Swaps in an antibody Fv against an HMA domain-containing protein

The target is an HMA domain-containing protein from Pseudomonadota.

Target sequence, possibly a single domain: MPVFRVDDMTCGHCVSTITKALQATDKDAKVTVDLAQHLVMVEPTEASAQELNDAITEAGYTPVPLQAASVVAEPVQQRGCCGCR

Starting Fv, numbered sequentially along each chain: VH: DVQLQESGPSLVKPSQTLSLTCSVTGDSITSDSWSWIRKFPGNRLEYMGFVDQEGKTNYNPSLKSRISITRDTSKNQYYLDLNSVTTEDTATYYCANSNFDYWGQGTLVTVSA VL: DIVLTQSPATLSVTPGNSVSLSCRASQSVALLYHWYQQKSHESPRLLIKYGNELASGIPSRFSGSGSGTDFTLSINSVETEDFGMYFCQQIVGKPLTFGGGTKLEIK

Structure prediction before any mutation:
């Protein structure tokens, strides 16, 4: 189950935007969002973790995948640094 | 540079309500979620609960009937109320932000007759 | 509740030597856990976040590893300032929980 840290997700509108972007990528995916911890958890049906990551990025947020593998190889530039969109 | 500071009484009698304030500077309390944590004698840490960016709360089930976390966005403060305290509630109480990278200095509250 | 078990309870070390501290979760938390240092009369200090990411201002002699249920905090070449309590914390289950701590003390 892919898990993303999204530190620039700061309000309910951010949650809605991210959820919609993920469901547009994988319409039957189950999306669980923890606003307090800045976490987005996805149970995909068809999409890959990379496609889900790209969906969050295209929505204007900066996801960091939290997988056993290192995240050091792909530094992500900050976007939307001022909270909700 | 976010700073948090706990304030409130250091001594509370059994059966009373323990009330603490966390004053936040350097950020708006509506831009993050805010937690209360306590450390008992013997170095055991307990997560008590949080209030999120929209004012919604989540409480440790072990405290749910006794705990209330509220906030005042105009004062940039959030609060802990713990009802019906006993000597087992003696602990150092901390406030912290959602990423746990900012903590208050902690305030020791002793519950004693 | 997700139970975090830290071992050993106390670890004595001579400065300059390296140590590893263990944390075990009762169920998988993936990388959703942190490590803290707490010295006497101080607040907890975030050391490692999300399993392996060094918190701001933390020396590189600290590192974290492991995912799922078994986690390790490593300290290379322990310095005298490193003595104190170390706690792990999981952030996936509600309520959030801490381990019982490991005391790192001078040998």
């Amino acid at each position: 189950m892919p898990v993303f840290r999204v530190d620039d997700m700061t309000c309910g509108h951010c949650v809605s935007t991210i959820t919609k972007a993920l469901q547009a990528t994988d319409k039957d995916a189950k999306v669980t969002v923890d606003l307090a911890q800045h976490l987005v958890m996805v149970e995909p049906t068809e999409a890959s973790a990379q496609e889900l990551n790209d969906a969050i990025t295209e929505a204007g947020y900066t996801p960091v995948p939290l997988q056993a593998a290192s995240v050091v190889a792909e530094p992500v530039q900050q976007r939307g640094c001022c909270g909700c969109r | 540079d976010v700073q948090l500071q706990e304030s409130g009484p250091s001594l509370v009698k059994p059966s009373q309500t323990l009330s603490l304030t966390c004053s936040v500077t350097g950020d708006s309390i509506t831009s993050d979620s805010w937690s209360w944590i306590r450390k008992f004698p013997g170095n055991r840490l307990e997560y008590m609960g949080f209030v999120d960016q929209e004012g919604k709360t989540n409480y440790n089930p072990s405290l749910k009937s006794r705990i209330s976390i509220t906030r005042d966005t105009s004062k940039n403060q959030y609060y802990l109320d713990l009802n019906s305290v006993t000597t087992e509630d003696t602990a150092t109480y901390y406030c912290a932000n959602s990423n746990f990278d900012y903590w208050g200095q902690g305030t020791l509250v002793t519950v004693s007759a | 509740d997700i139970v975090l078990t830290q071992s050993p309870a106390t670890l004595s070390v001579t400065p300059g030597n390296s140590v590893s501290l263990s944390c075990r979760a009762s169920q998988s938390v993936a990388l959703l856990y942190h490590w803290y240092q707490q010295k006497s009369h101080e607040s907890p200090r975030l050391l490692i976040k999300y399993g392996n990411e060094l918190a701001s201002g933390i020396p590189s002699r600290f590192s974290g590893s492991g995912s799922g249920t078994d986690f390790t905090l490593s300290i290379n070449s322990v310095e005298t300032e490193d003595f104190g309590m170390y706690f792990c914390q999981q952030i996936v289950g509600k309520p959030l929980t801490f381990g019982g701590g490991t005391k790192l003390e001078i040998k």

Nothing here was measured: the structures and all effects on binding are a model's predictions.

Mutant 1. Heavy-chain S98N ranks lower than the starting design, which remains the incumbent. This CDR-H3 serine only grazes target A36, Q37 and H38. The asparagine version cannot be placed reliably on the target, so contacts offer no explanation.

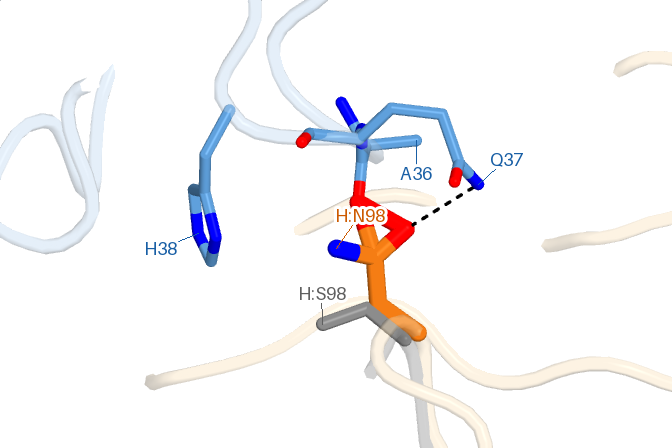
Heavy-chain S98N near target A36, Q37 and H38, with the old side chain gray, the new one orange and target residues blue. Here and below, any dashes link polar atoms that lie close in one sampled model; the discussion ignores those that don't recur across predictions.

Mutant 2. Heavy-chain N99R is a better predicted binder and becomes the incumbent. The CDR-H3 asparagine hardly reaches target D7 and H38, whereas arginine forms a salt bridge with D7 and lies against Q37 and H38. Its length and positive charge probably both help, reaching the carboxylate while covering the surface alongside.

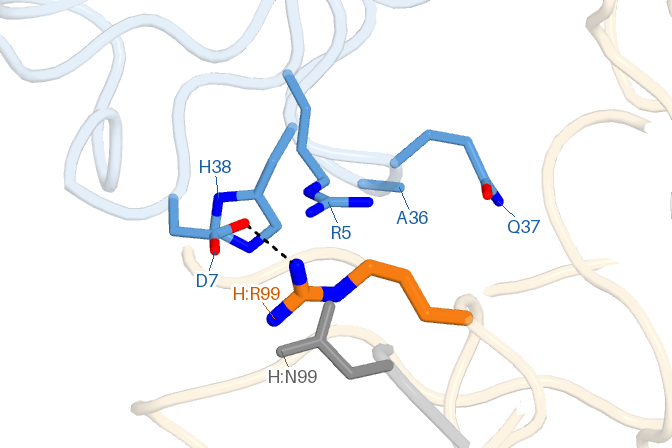
Heavy-chain N99R with target D7, Q37 and H38.

Mutant 3. Light-chain Y50G comes out far behind in the prediction. The CDR-L2 tyrosine rests against target R5 and L66, and the glycine mutant has no dependable binding pose. An aromatic ring suits both arginine's flat guanidinium group and leucine's hydrocarbon, so losing that surface is a likely cause.

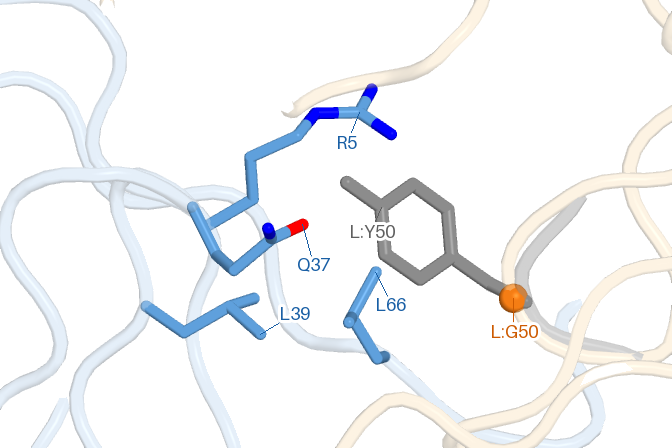
Light-chain Y50G overlaid on the incumbent's pose, with target R5, L39 and L66.

Mutant 4. Heavy-chain R99H with heavy-chain F100L ranks lower. Histidine stays against target Q37 and H38 and hydrogen-bonds to the Q37 backbone, but the D7 salt bridge is gone. Leucine loses phenylalanine's faint contact with target Q37. The missing charge pair is a plausible cause, though the swaps cannot be separated.

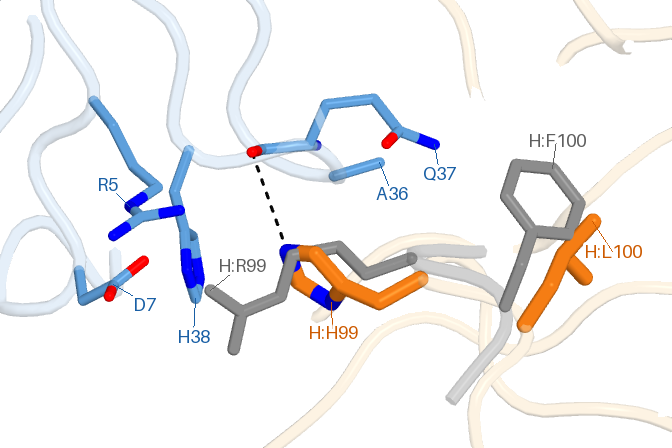
Heavy-chain R99H and F100L with target D7, Q37 and H38.

Mutant 5. Light-chain I91L is a poorer predicted binder. In CDR-L3, isoleucine skims target D34, Q37 and L39, while leucine skims only Q37, and light-chain Y50 picks up contact with L39. Moving the side chain's branch point may spoil the local fit, but such weak contacts settle little.

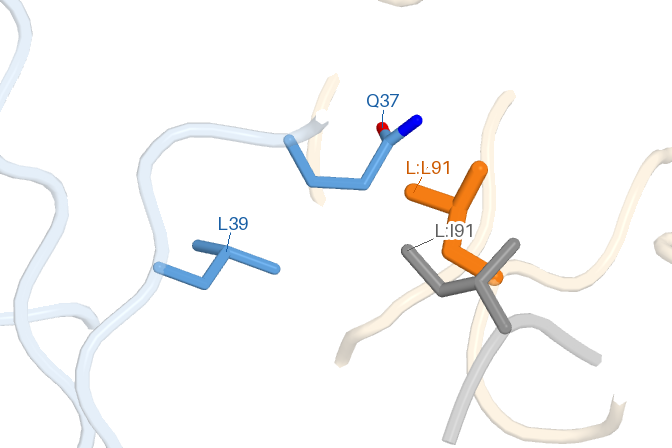
Light-chain I91L beside target Q37 and L39.

Mutant 6. Heavy-chain E54D ranks about level with the incumbent and is not kept. Either acid at this CDR-H2 position sits against target C11 and hydrogen-bonds to the backbone of G12. The shorter side chain apparently reaches well enough to do the same job.

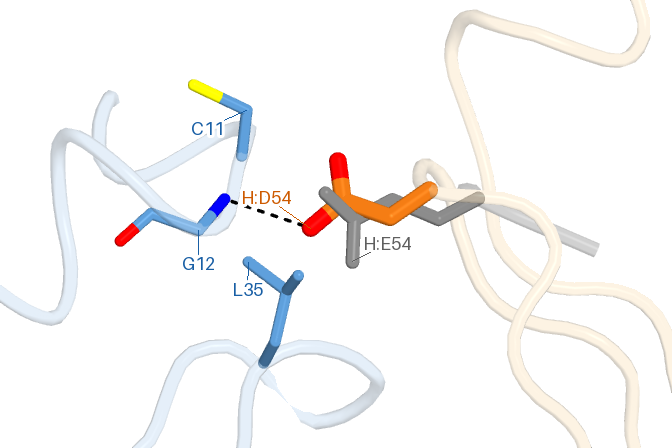
Heavy-chain E54D with target C11, G12 and L35.

Mutant 7. Heavy-chain S33P comes out behind in the prediction. Both residues meet target A36 from CDR-H1, but with proline, heavy-chain Q53 loses its hydrogen bond to the target L35 backbone and heavy-chain R99 comes off target Q37. Proline's constrained backbone may be displacing the neighboring loops.

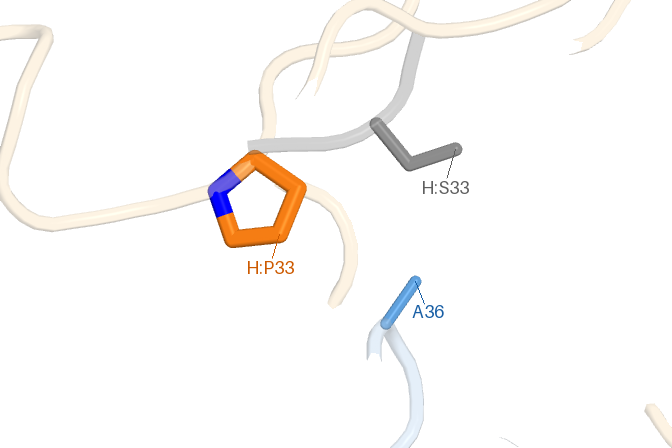
Heavy-chain S33P beside target A36.

Mutant 8. Heavy-chain S98L with light-chain L32N ranks far lower. In the incumbent, the serine's backbone hydrogen-bonds to target Q37, and the CDR-L1 leucine covers target V3 and L39. The model finds no convincing pose for the mutant. Crowding at heavy-chain 98 could be responsible, as could a polar amide facing a hydrophobic patch.

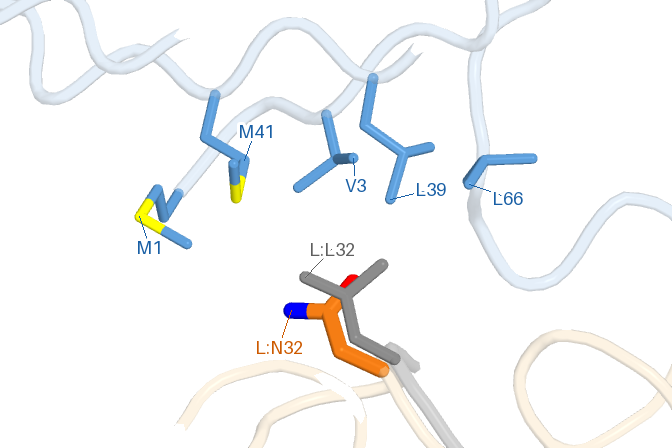
Light-chain L32N overlaid on the incumbent's pose, with target V3, L39 and M41.

Mutant 9. Heavy-chain S98N with light-chain K94R is a poorer predicted binder. Asparagine keeps the backbone hydrogen bond to target Q37, and arginine in CDR-L3 preserves lysine's salt bridge with target D34. The visible loss is heavy-chain R99's packing against Q37, which this pair alone cannot pin on either swap.

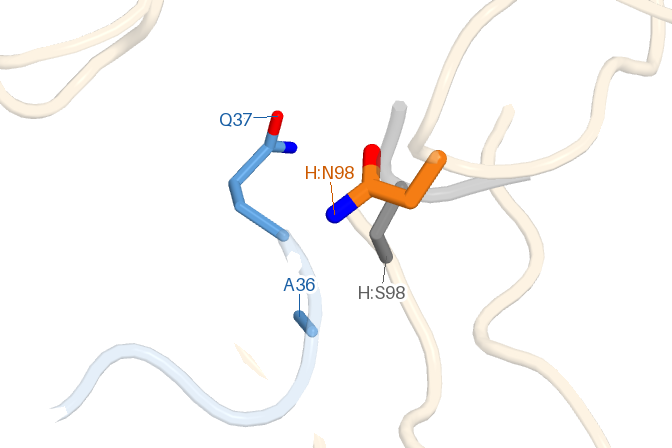
Heavy-chain S98N with target A36 and Q37.

Mutant 10. Heavy-chain S98N alone, now alongside R99, ranks lower. The backbone hydrogen bond to target Q37 survives and asparagine even adds contact with target A36, so the contacts do not explain the drop. It does show that mutant 9 could have fallen behind without its light-chain swap.

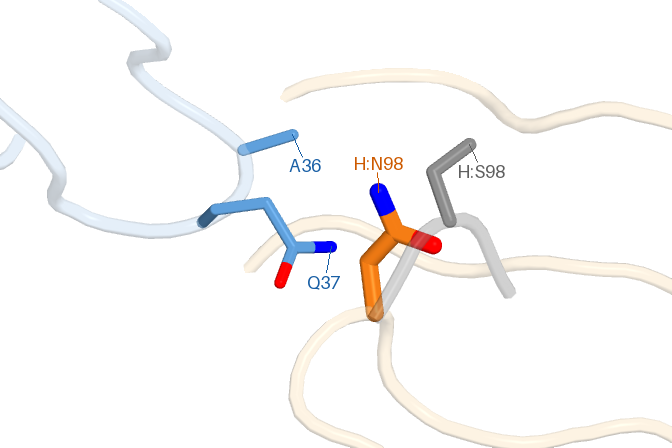
Heavy-chain S98N beside target A36 and Q37.

Mutant 11. Heavy-chain D52S with light-chain L96V comes out far behind in the prediction. The CDR-H2 aspartate only brushes target L35, as the CDR-L3 leucine does target Q37, and the mutant's placement is uncertain. Either residue may support the shape of the binding loops, since their direct contacts seem too slight to account for this.

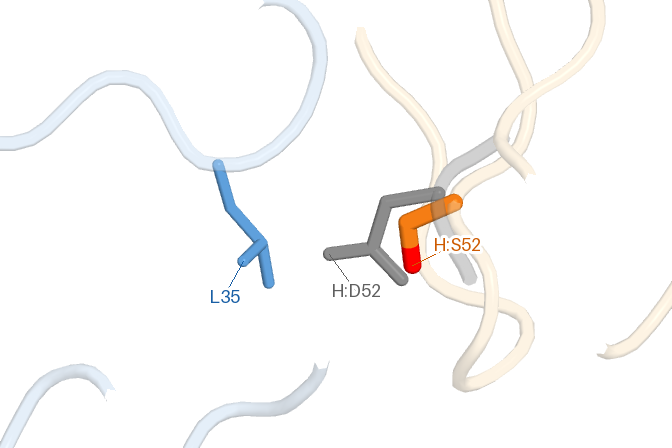
Heavy-chain D52S near target L35.

Mutant 12. Light-chain L31V ranks higher and is carried forward. Leucine in CDR-L1 contacts target L66 and Q67, while valine retains only L66. The contacts do not explain the gain, although a compact, beta-branched side chain might sit better in this loop while still offering L66 a hydrophobic partner.

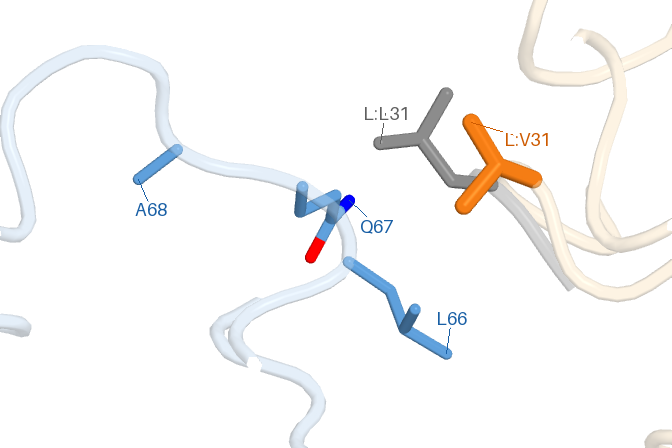
Light-chain L31V with target L66, Q67 and A68.

Mutant 13. Heavy-chain F100W is a poorer predicted binder than the new incumbent. Tryptophan hydrogen-bonds to target Q37, which phenylalanine scarcely meets. However, hydrogen bonds disappear between heavy-chain Q53 and target H38 and between the heavy-chain S98 backbone and Q37. Accommodating the larger ring may cost more than its new bond returns.

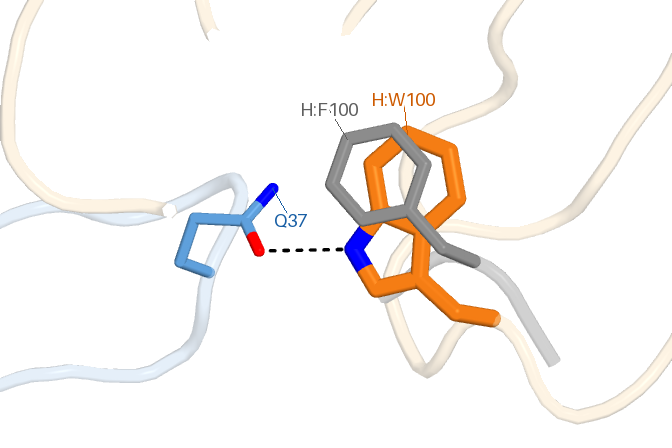
Heavy-chain F100W beside target Q37.

Mutant 14. Heavy-chain S98N, on the incumbent carrying light-chain V31, ranks lower. Here serine nestles against target A36 and hydrogen-bonds to its backbone, while its own backbone bonds to target Q37. Asparagine keeps only the Q37 bond. The swap has lost on each background despite differing contacts, which suggests a site suited to a small residue.

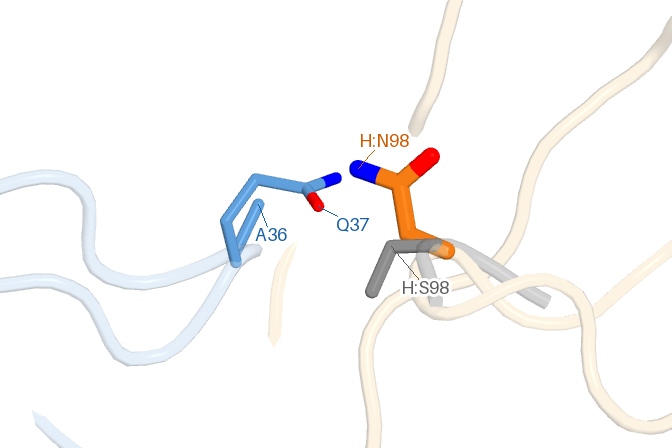
Heavy-chain S98N near target A36 and Q37.

Mutant 15. Heavy-chain S33A with light-chain K94Y comes out ahead in the prediction, and both swaps are kept. Alanine meets target A36 as serine did. Tyrosine trades the salt bridge with target D34 for packing against it and hydrogen bonds to D34 and Q37. Light-chain I91 now lies against Q37 and bonds to it through its backbone, light-chain V31 reaches target Q67, and heavy-chain S98 loses its backbone bond to Q37. The network around tyrosine is an attractive explanation, but alanine may contribute too.

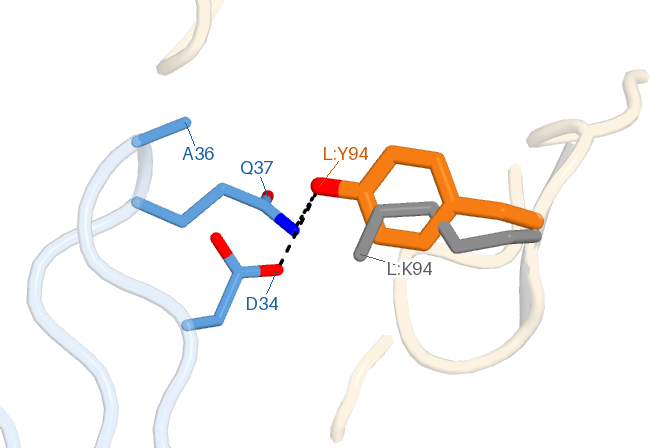
Light-chain K94Y with target D34, A36 and Q37.

Mutant 16. Light-chain L96V is a far poorer predicted binder. Leucine's marginal contact with target Q37 vanishes, light-chain Y94 loses its hydrogen bond and packing with target D34, and the backbone bond to Q37 shifts from light-chain I91 back to heavy-chain S98. Leucine probably braces CDR-L3. This swap could also explain mutant 11, though the background differs.

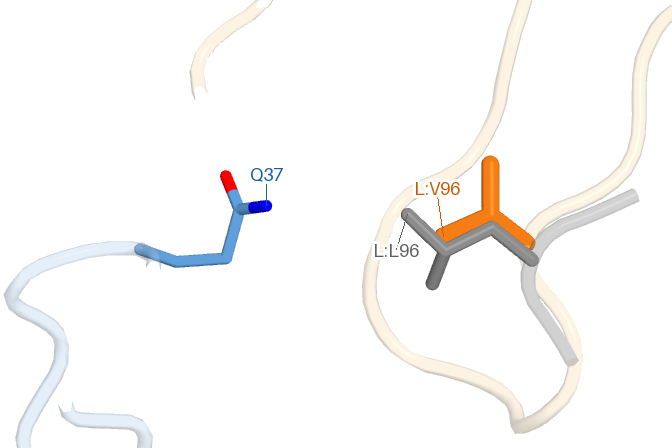
Light-chain L96V near target Q37.

Mutant 17. Heavy-chain R99K with light-chain L32K ranks far lower. The heavy-chain lysine keeps the target D7 salt bridge and H38 contact and avoids arginine's close approach to the like-charged target R5, but gives up Q37. The light-chain lysine keeps target M41 and loses V3. Nearby, heavy-chain D32 replaces Q53 in bonding to target H38, heavy-chain Q53 meets target T10, and heavy-chain E54 leaves target C11. A charge on the hydrophobic patch is a reasonable suspect, though neither swap is isolated.

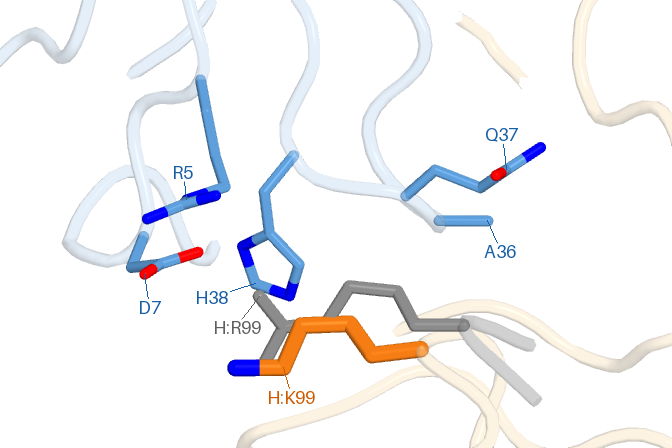
Heavy-chain R99K with target R5, D7, Q37 and H38.

Mutant 18. Light-chain A30I with light-chain V92F ranks higher and becomes the incumbent. Alanine in CDR-L1 had only a glancing contact with target Q67, and valine in CDR-L3 with target M41. Isoleucine now rests on target V3 and phenylalanine on target M1. The larger side chains appear to extend hydrophobic coverage toward the target's N-terminus, with the share of each unknown.

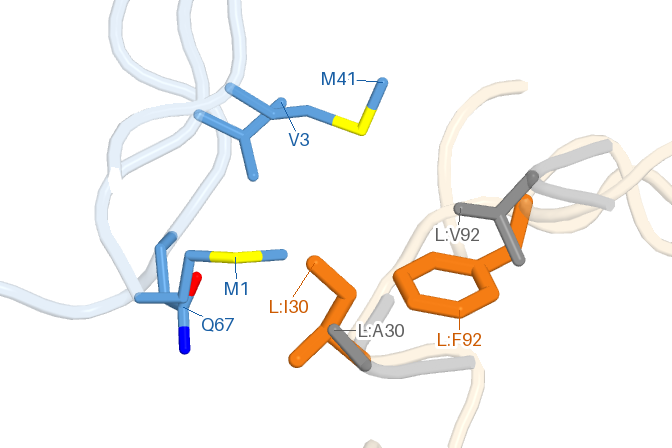
Light-chain A30I and V92F with target M1, V3, M41 and Q67.

Mutant 18 is the best design overall and a far better predicted binder than the start. It carries heavy-chain S33A and N99R and light-chain A30I, L31V, V92F and K94Y.

Final sequence: VH: DVQLQESGPSLVKPSQTLSLTCSVTGDSITSDAWSWIRKFPGNRLEYMGFVDQEGKTNYNPSLKSRISITRDTSKNQYYLDLNSVTTEDTATYYCANSRFDYWGQGTLVTVSA VL: DIVLTQSPATLSVTPGNSVSLSCRASQSVIVLYHWYQQKSHESPRLLIKYGNELASGIPSRFSGSGSGTDFTLSINSVETEDFGMYFCQQIFGYPLTFGGGTKLEIK

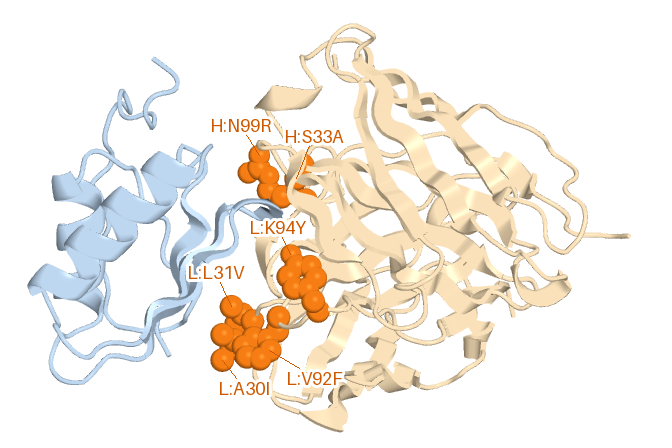
The final complex, with the target pale blue, the binder pale orange and side chains that differ from the start as orange spheres.

Against this target, the predictions favor hydrophobic side chains at light-chain 30, 31, 32 and 92, covering target M1, V3, L39, M41 and L66. Beside them, aromatic light-chain Y50 lies against target R5 and L66, and acidic light-chain E53 pairs with R5.

On the polar surface, they favor residues that both pack and bond: heavy-chain R99 for target D7, Q37 and H38, and light-chain Y94 and I91 around target D34 and Q37. Target A36 takes small heavy-chain A33 and aromatic heavy-chain F50. The target backbone at L35 and G12 is met by heavy-chain Q53 and either acid at heavy-chain 54.

The predictions argue against stripping the ring from light-chain 50, putting proline at heavy-chain 33, or enlarging heavy-chain S98 or F100. Polar or charged residues at light-chain 32 also look unfavorable, though they appear only in paired swaps. Light-chain I91 and L96 are best preserved, since even conservative swaps there rank lower, and far lower at L96 despite its slight contact with the target.